Designing a minibinder against a Riboviria capsid protein

The target is the capsid protein of Riboviria sp.: MRVLSAQLNPMKMARNRNRGGFAQGMGAGGGGNIRTVTVPLPLDGDIEGGASTSVALSKATCEPLKSVLAGAAEWRVTQARVEYQTYNPAAVGLVEFAVTPDDWPDLGKAIVLNGGIQCTASTARRSTPVRGGFAPDWKSLGDEGLKVHYLVKGAESGAKVGQFVVHTTIQTRGIGA

The starting design is a 63-residue minibinder: QYDFRNIQDAADVLRDQGGFSDEEIDAFVRYLREEKGVSDDDVDSEIIMRYAREFFREYYRRR

Predicted structure:
């Protein structure tokens, strides 16, 4: 039994904004500066024929994210757009994908709630935004920021057809190691 | 994308297209009626789907 309560009020997390958030001599440790960037982040792993699975955005699955998060204590994703990019304009097959802000169980639920998109595996670029917003909770740097669920039809099993790039708006706060 | 005329239409879509379980759907319908005050006489599909995204985001985050 769970109730959506005021304890999960995201507005508290957004109130601590400072202009010039990287200024020397940052104030006493009572409030953290929030830094915001929007960057394209390629996800590790090729999209392969026969796949029906998911891939997360994390430091483990996206090397450039390590640089984005460097020096921060916590992070969160606030907005994202997921883009399929073909490796081969002659690729055979269809790629269907949907993105979720958190650890959702499967593609079917992701498609119904967030909307899915389908394109041919040969499609140069096709993208869809994340709907439904992201949880306001701050995450440890090792946590996953979002998940892309996908299914490849009609391509030869194991054939590498493309990659996902996530255009991600990320907030960081605090100073870590 | 959806054109729900009542809460049952939304439940049917979640079940049939999304594969949501009866438990999940019952919890969501309860949320709609008890927390959001949605009645069958005044259903807006975009609003219902926004509520679904909010509800299930929390529901799965805790699993």
């Amino acid at each position: 039994m769970r109730v959506l309560s005021a304890q999960l009020n995201p507005m508290k997390m957004a109130r601590n904004r400072n202009r010039g958030g990287f200024a020397q001599g940052m104030g006493a440790g009572g409030g953290g500066n929030i830094r915001t960037v929007t960057v394209p982040l390629p996800l590790d792993g090729d999209i392969e024929g026969g796949a029906s699975t998911s891939v997360a955005l994390s430091k483990a699955t996206c090397e450039p994210l390590k640089s984005v998060l460097a020096g921060a204590a916590e992070w969160r994703v606030t907005q994202a757009r997921v883009e399929y990019q073909t490796y081969n304009p002659a690729a055979v097959g269809l790629v269907e994908f949907a993105v979720t802000p958190d650890d959702w169980p499967d593609l079917g639920k992701a498609i119904v709630l967030n909307g899915g998109i389908q394109c041919t595996a040969s499609t140069a670029r096709r993208s869809t935004p994340v709907r439904g917003g992201f949880a306001p909770d701050w995450k440890s740097l090792g946590d996953e920021g979002l998940k892309v669920h996908y299914l490849v039809k009609g391509a030869e099993s194991g054939a590498k057809v493309g990659q996902f790039v996530v255009h991600t708006t990320i907030q960081t706060r605090g100073i870590g190691a | 994308q959806y054109d729900f005329r009542n809460i049952q239409d939304a439940a049917d879509v979640l079940r049939d297209q999304g594969g949501f379980s009866d438990e999940e759907i019952d919890a969501f319908v309860r949320y709609l009626r008890e927390e959001k005050g949605v009645s069958d006489d005044d259903v807006d599909s975009e609003i219902i789907m926004r509520y679904a995204r909010e509800f299930f985001r929390e529901y799965y985050r805790r699993r």

All structures here are computed, and each verdict on binding is a prediction drawn from a modelled interface, not a measurement.

What happens when the binder's third helix receives M49P and R57E? Predicted binding is reduced. M49 rests against the target's V112 and L113, and R57 hydrogen-bonds to the backbone of target G132 and G133, but the mutant cannot be placed reliably. Proline may distort the helix, and a glutamate side chain cannot donate those bonds, so either could be responsible.

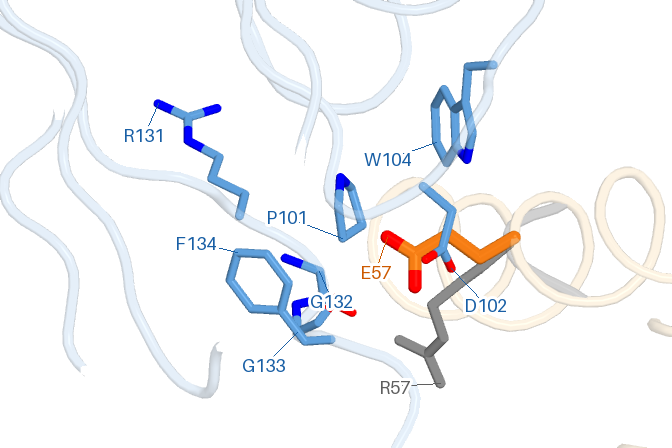
R57E, overlaid on the earlier pose near target G132 and G133, with the old side chain gray, the new one orange and target residues blue. These views use one predicted model apiece and draw its polar contacts as dashes; the text counts only contacts that most of the models share.

How about L14N in the binder's first helix, with G18Y in the following loop? The modelled interaction gets much weaker. Originally L14 grazes target V112 and L113, and G18 lies lightly against the stretch around target K109. The mutant has no dependable placement. Asparagine may suit this nonpolar setting poorly, and tyrosine may crowd the loop.

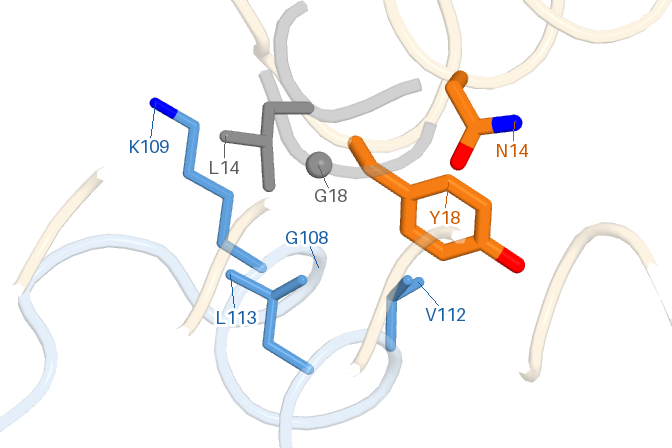
G18Y and L14N beside target G108, K109, V112 and L113.

Does Y2W, near the binder's N-terminus, make a difference? Predicted binding is essentially unchanged. Either ring only brushes target V112, so the larger one apparently finds nothing more to cover. The starting design remains the incumbent, the best design so far and the base for the next mutant.

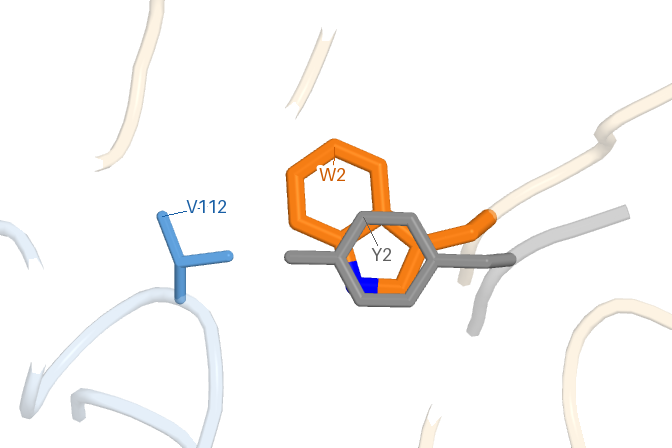
Y2W beside target V112.

What about D41H in a binder loop, with Y59W and R61K in the third helix? This mutant scores above the incumbent, and all three substitutions carry forward. None of the new residues keeps a steady hold on the target, and R61's salt bridge to target D137 disappears. Meanwhile binder R57 trades its hydrogen bond to target G133 for a salt bridge with target D102. That may contribute, but no single substitution can take the credit.

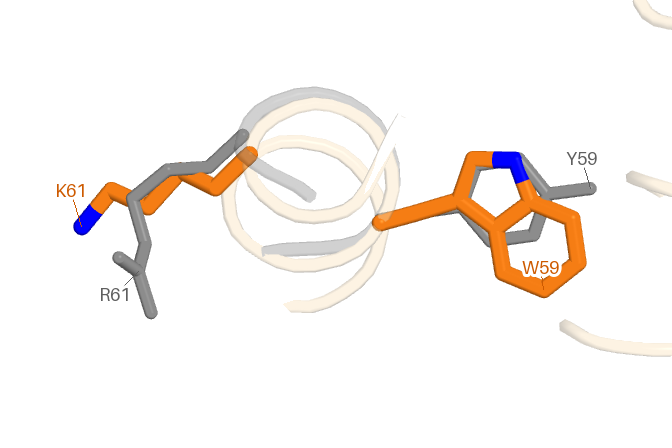
R61K and Y59W, with the old binder overlaid on the new pose and no target residue near enough to draw.

How does the binder respond to Y2R and F20Y, both in loops? Predicted binding falls sharply. In the incumbent, Y2 is marginal, while F20 presses on target K109 and L113. The mutant yields no trustworthy complex. A hydroxyl may be costly to bury there, although the arginine could also be to blame.

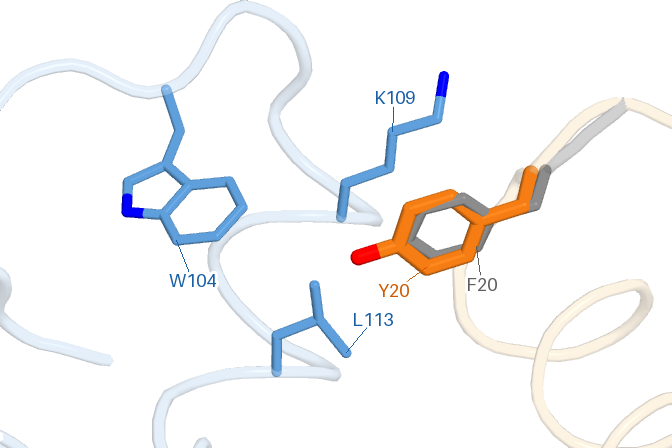
F20Y, overlaid on the earlier pose near target W104, K109 and L113.

What if the third helix takes A52E and R53Q? The pair is expected to hurt badly. Binder A52 skims target L113, while R53 lies against target W104, L113, N114 and R131 and hydrogen-bonds to the L113 backbone. The mutant's position is uncertain. Glutamine may lack the necessary reach, and glutamate brings a charge close to a leucine.

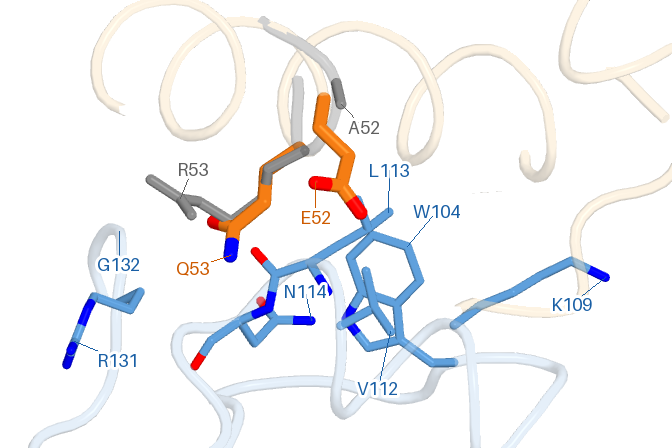
R53Q and A52E, overlaid on the earlier pose near target W104, L113 and R131.

Is the answer different when A52E comes with R53L? No, this mutant also scores far below the incumbent and lacks a reliable placement. Leucine is nonpolar but cannot reproduce arginine's side-chain hydrogen bond. Because both mutants carry A52E, neither isolates the cost of losing R53.

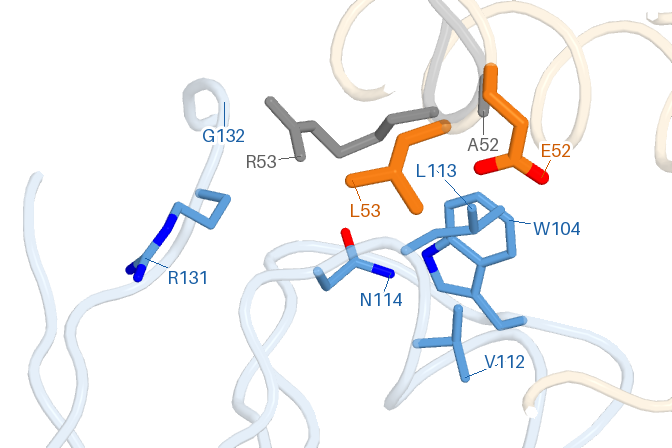
R53L and A52E, overlaid on the earlier pose near target L113, N114 and R131.

What do A52G and Y60F do in the same helix? Predicted binding is improved, and both join the incumbent. G52 still skims target L113, and F60 meets target W104, P105 and K109 just as tyrosine does, suggesting that the hydroxyl is dispensable. Binder F56 loses contact with target W104. These contacts leave the gain unexplained.

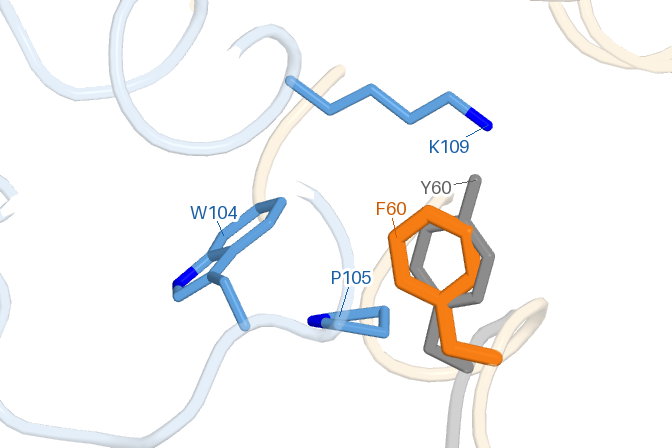
Y60F beside target W104, P105 and K109.

Where do Y2D, G52R and R53K leave the design? It scores far below the incumbent, with no credible docked structure. Binder Y2 and G52 have only light target contacts to lose, but arginine at 52 may be too bulky beside target L113. Lysine keeps R53's charge, yet lacks the flat guanidinium group that may suit its packing and hydrogen bonding.

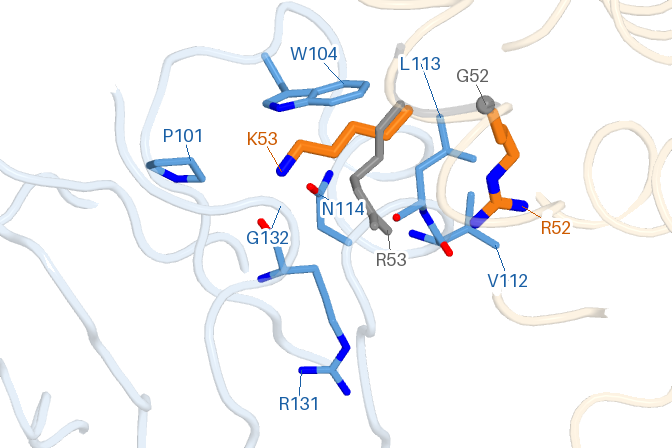
R53K and G52R, overlaid on the earlier pose near target W104, L113 and R131.

What follows from G18R in the loop and R57K in the third helix? The modelled interaction gets much weaker. K57 preserves the contacts with target D102 and W104. R18 gains a salt bridge to target E96 and touches target V112, but glycine's backbone hydrogen bond to target K109 is gone. The binder shifts, and its F60 also leaves K109. The new charge pair seems a poor trade for that fit.

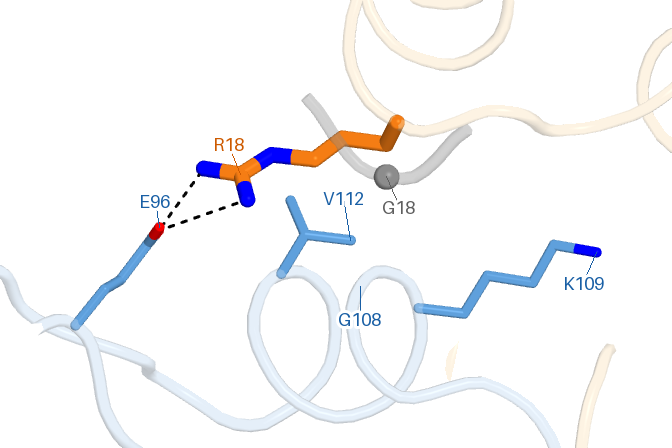
G18R with target E96, G108, K109 and V112.

How does E24Q in the second helix fare alongside F56H and F60M in the third? Predicted binding is greatly reduced. In the incumbent, E24 forms a salt bridge with target K109, F56 covers target L113, and F60 meets target W104, P105 and K109. The mutant cannot be positioned with confidence, perhaps because charge pairing and nonpolar packing are disturbed together.

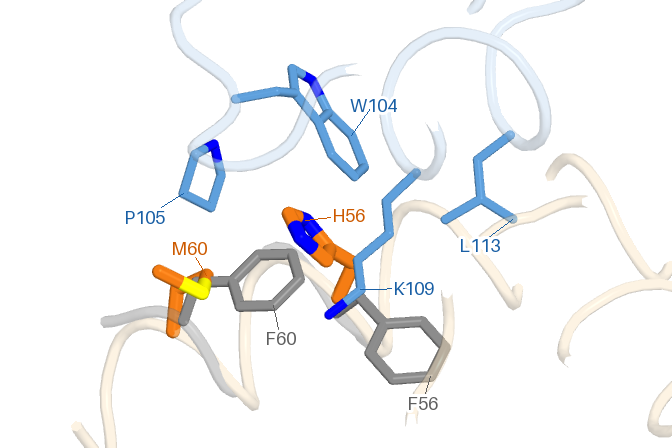
F56H and F60M, overlaid on the earlier pose near target W104, P105, K109 and L113.

Would M49W with R53V help or hurt? This pair is expected to hurt considerably. W49 covers target V112 as well as L113, and binder Y2 and F56 gain packing. However, V53 loses target W104, R131 and the hydrogen bond to L113, while binder F60 leaves target K109. Extra nonpolar contact apparently cannot replace what is lost.

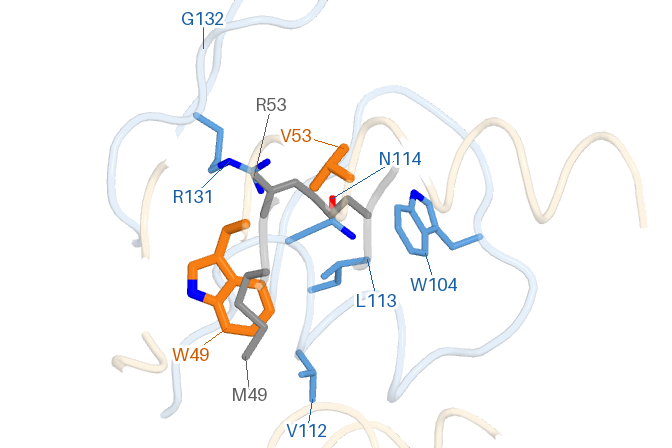
R53V and M49W with target W104, V112, L113, N114 and R131.

What comes of A10L and Q17K in the first helix, together with the reversion F60Y? The mutant scores below the incumbent. L10 stays off the interface, K17 pairs with target E96, and Y60 hydrogen-bonds to target K109 while leaving W104 and P105. Binder M49 loses its packing on target L113, and R53 its hydrogen bond there, which may outweigh the new polar contacts.

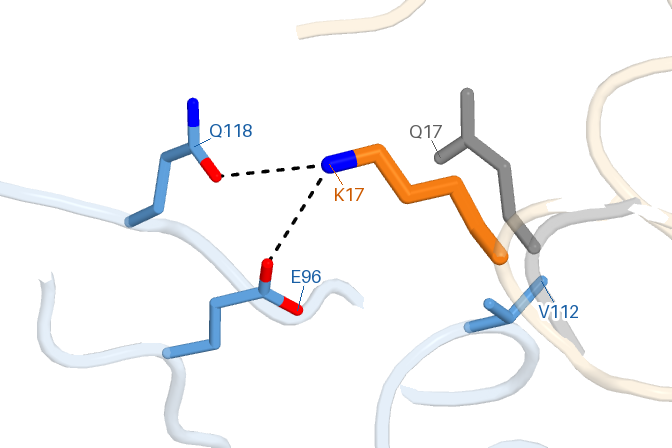
Q17K with target E96, V112 and Q118.

And if the binder takes G18L, G52A and F56T? Predicted binding drops steeply, and no convincing arrangement emerges. Leucine may disrupt the close backbone approach of G18 to target K109, and threonine offers target L113 less nonpolar surface than F56 does. Alanine at 52 is tolerated in earlier incumbents, making it a less likely culprit.

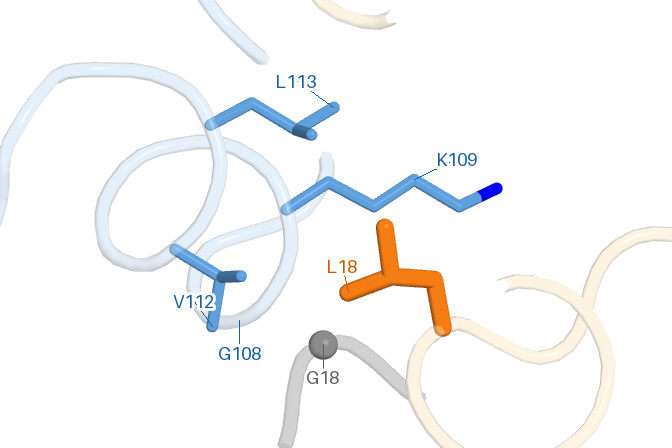
G18L beside target G108, K109, V112 and L113.

What is the effect of Y2M and F20W in the binder's loops? The modelled interaction becomes far weaker. M2 settles against target V112, and W20 retains phenylalanine's partners, target K109 and L113. Yet the binder moves, and its R57 loses the salt bridge to target D102. The larger ring may force that movement, though its effect is not isolated.

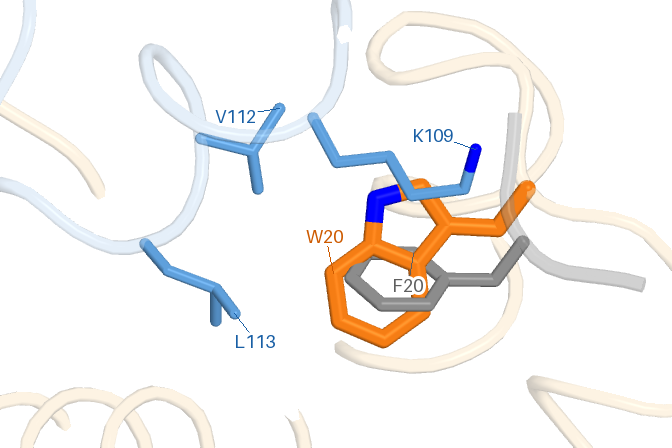
F20W with target K109, V112 and L113.

Does I48V alone, in the third helix, matter? Yes, it is expected to hurt. Isoleucine has no lasting target contact and valine only grazes target L113, so the interface offers little explanation. The smaller side chain might loosen the binder's own packing.

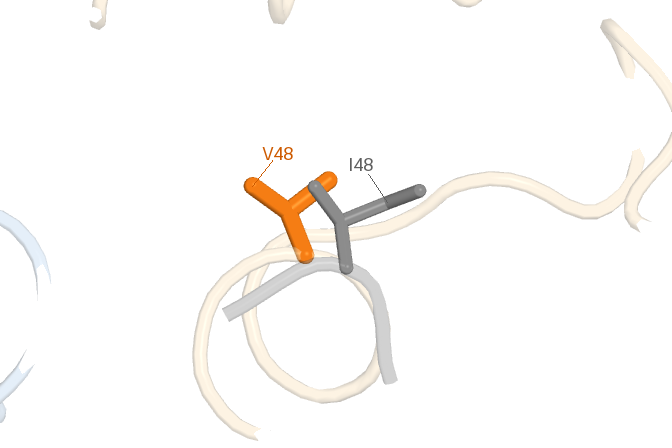
I48V, with no target residue near enough to draw.

What about D22E in the second helix and I47L in the third? The modelled interaction gets stronger, and this mutant becomes the incumbent. Neither position steadily touches the target before or after, but binder M49 now reaches target V112. An indirect adjustment of the helices is plausible, from either substitution or both.

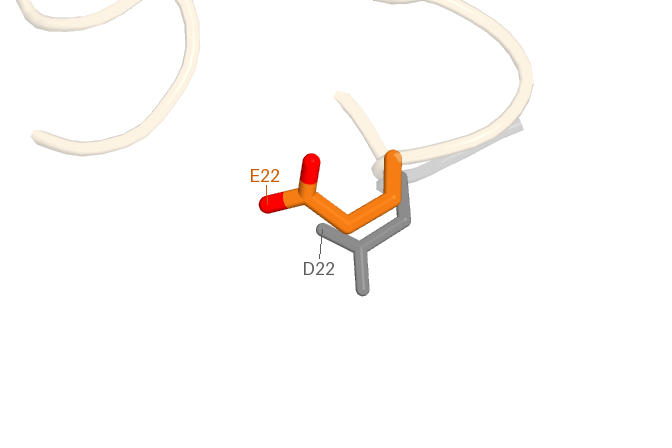
D22E, with no target residue within drawing range.

How does the binder's loop take G19E? Predicted binding is reduced. Where glycine only brushes target K109, glutamate lies against G108 and K109 and adds a backbone hydrogen bond, but it also approaches the negatively charged target D106. The binder shifts, gaining contacts through Q1 and Y2 while F20 and M49 come off target L113. Repulsion and lost nonpolar cover probably outweigh the gains.

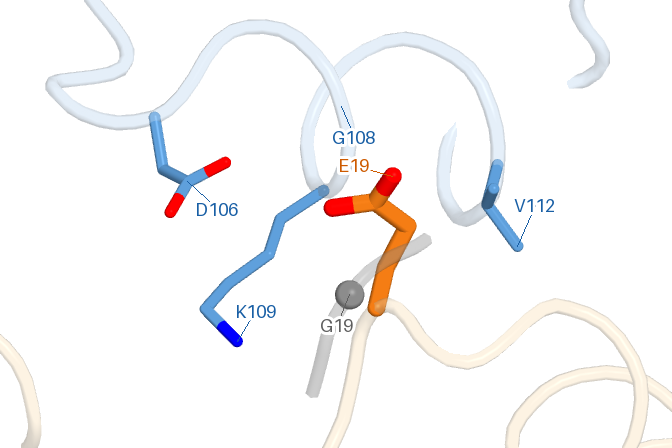
G19E with target D106, G108, K109 and V112.

What does F56L do on its own in the third helix? It scores above the incumbent and is kept. Phenylalanine rests on target L113, whereas leucine meets target W104 and K109. Binder Q1 and Y2 gain hydrogen bonds to target G116 and E96 respectively, and L14 closes on target V112, although M49 and R53 give up some packing. The smaller nonpolar side chain may let the binder seat more favorably.

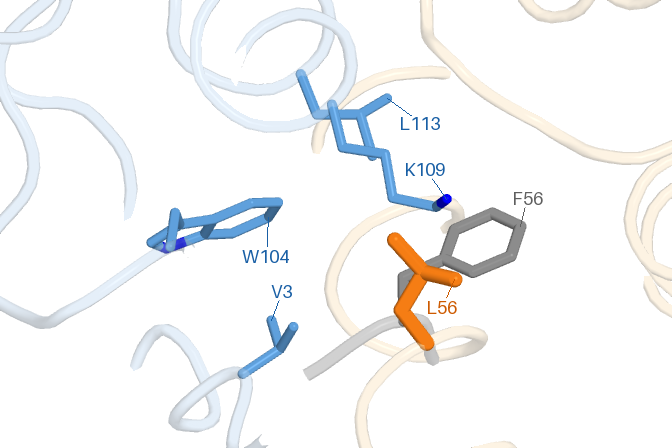
F56L with target W104, K109 and L113.

The best design overall carries D22E, D41H, I47L, A52G, F56L, Y59W, Y60F and R61K. Its interface is confidently modelled, and its predicted binding is far better than that of the starting design.

Its sequence is: QYDFRNIQDAADVLRDQGGFSEEEIDAFVRYLREEKGVSDHDVDSELIMRYGREFLREWFKRR

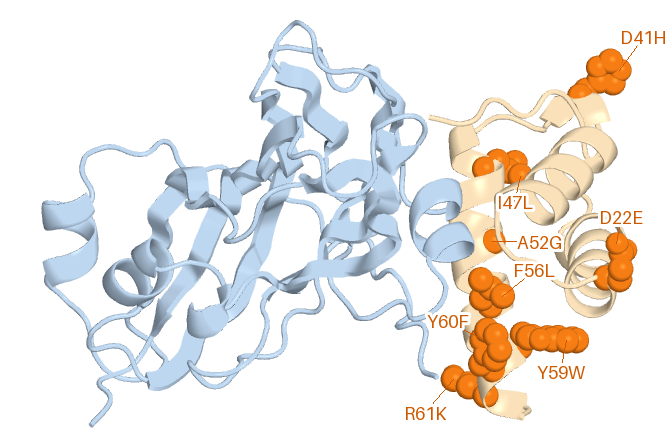
The final complex, with the target pale blue, the binder pale orange and side chains that differ from the start as orange spheres.

The predictions favor a binder that covers the target helix bearing K109, V112 and L113, along with nearby W104, using nonpolar side chains of moderate size. Binder L14, F20, M49 and L56 supply that cover, and leucine's advantage over phenylalanine at 56 is the only gain traced to a single substitution. They also favor arginine at binder position 53, which spans target W104 and R131 and hydrogen-bonds to the L113 backbone, and glycines at 18 and 19, whose backbones bond to target K109. Around this center, binder E24 and E46 pair with target K109 and R131, while binder Q1 and Y2 hydrogen-bond to target G116 and E96.

The predictions disfavor side chains on those loop glycines, larger rings at binder position 20, valine at 48, proline at 49, charge at 52, replacement of R53 and polar residues at 56, though most of these warnings rest on combined substitutions. A new salt bridge to target E96 is not expected to pay when it comes with a loosened hold on target K109 or L113.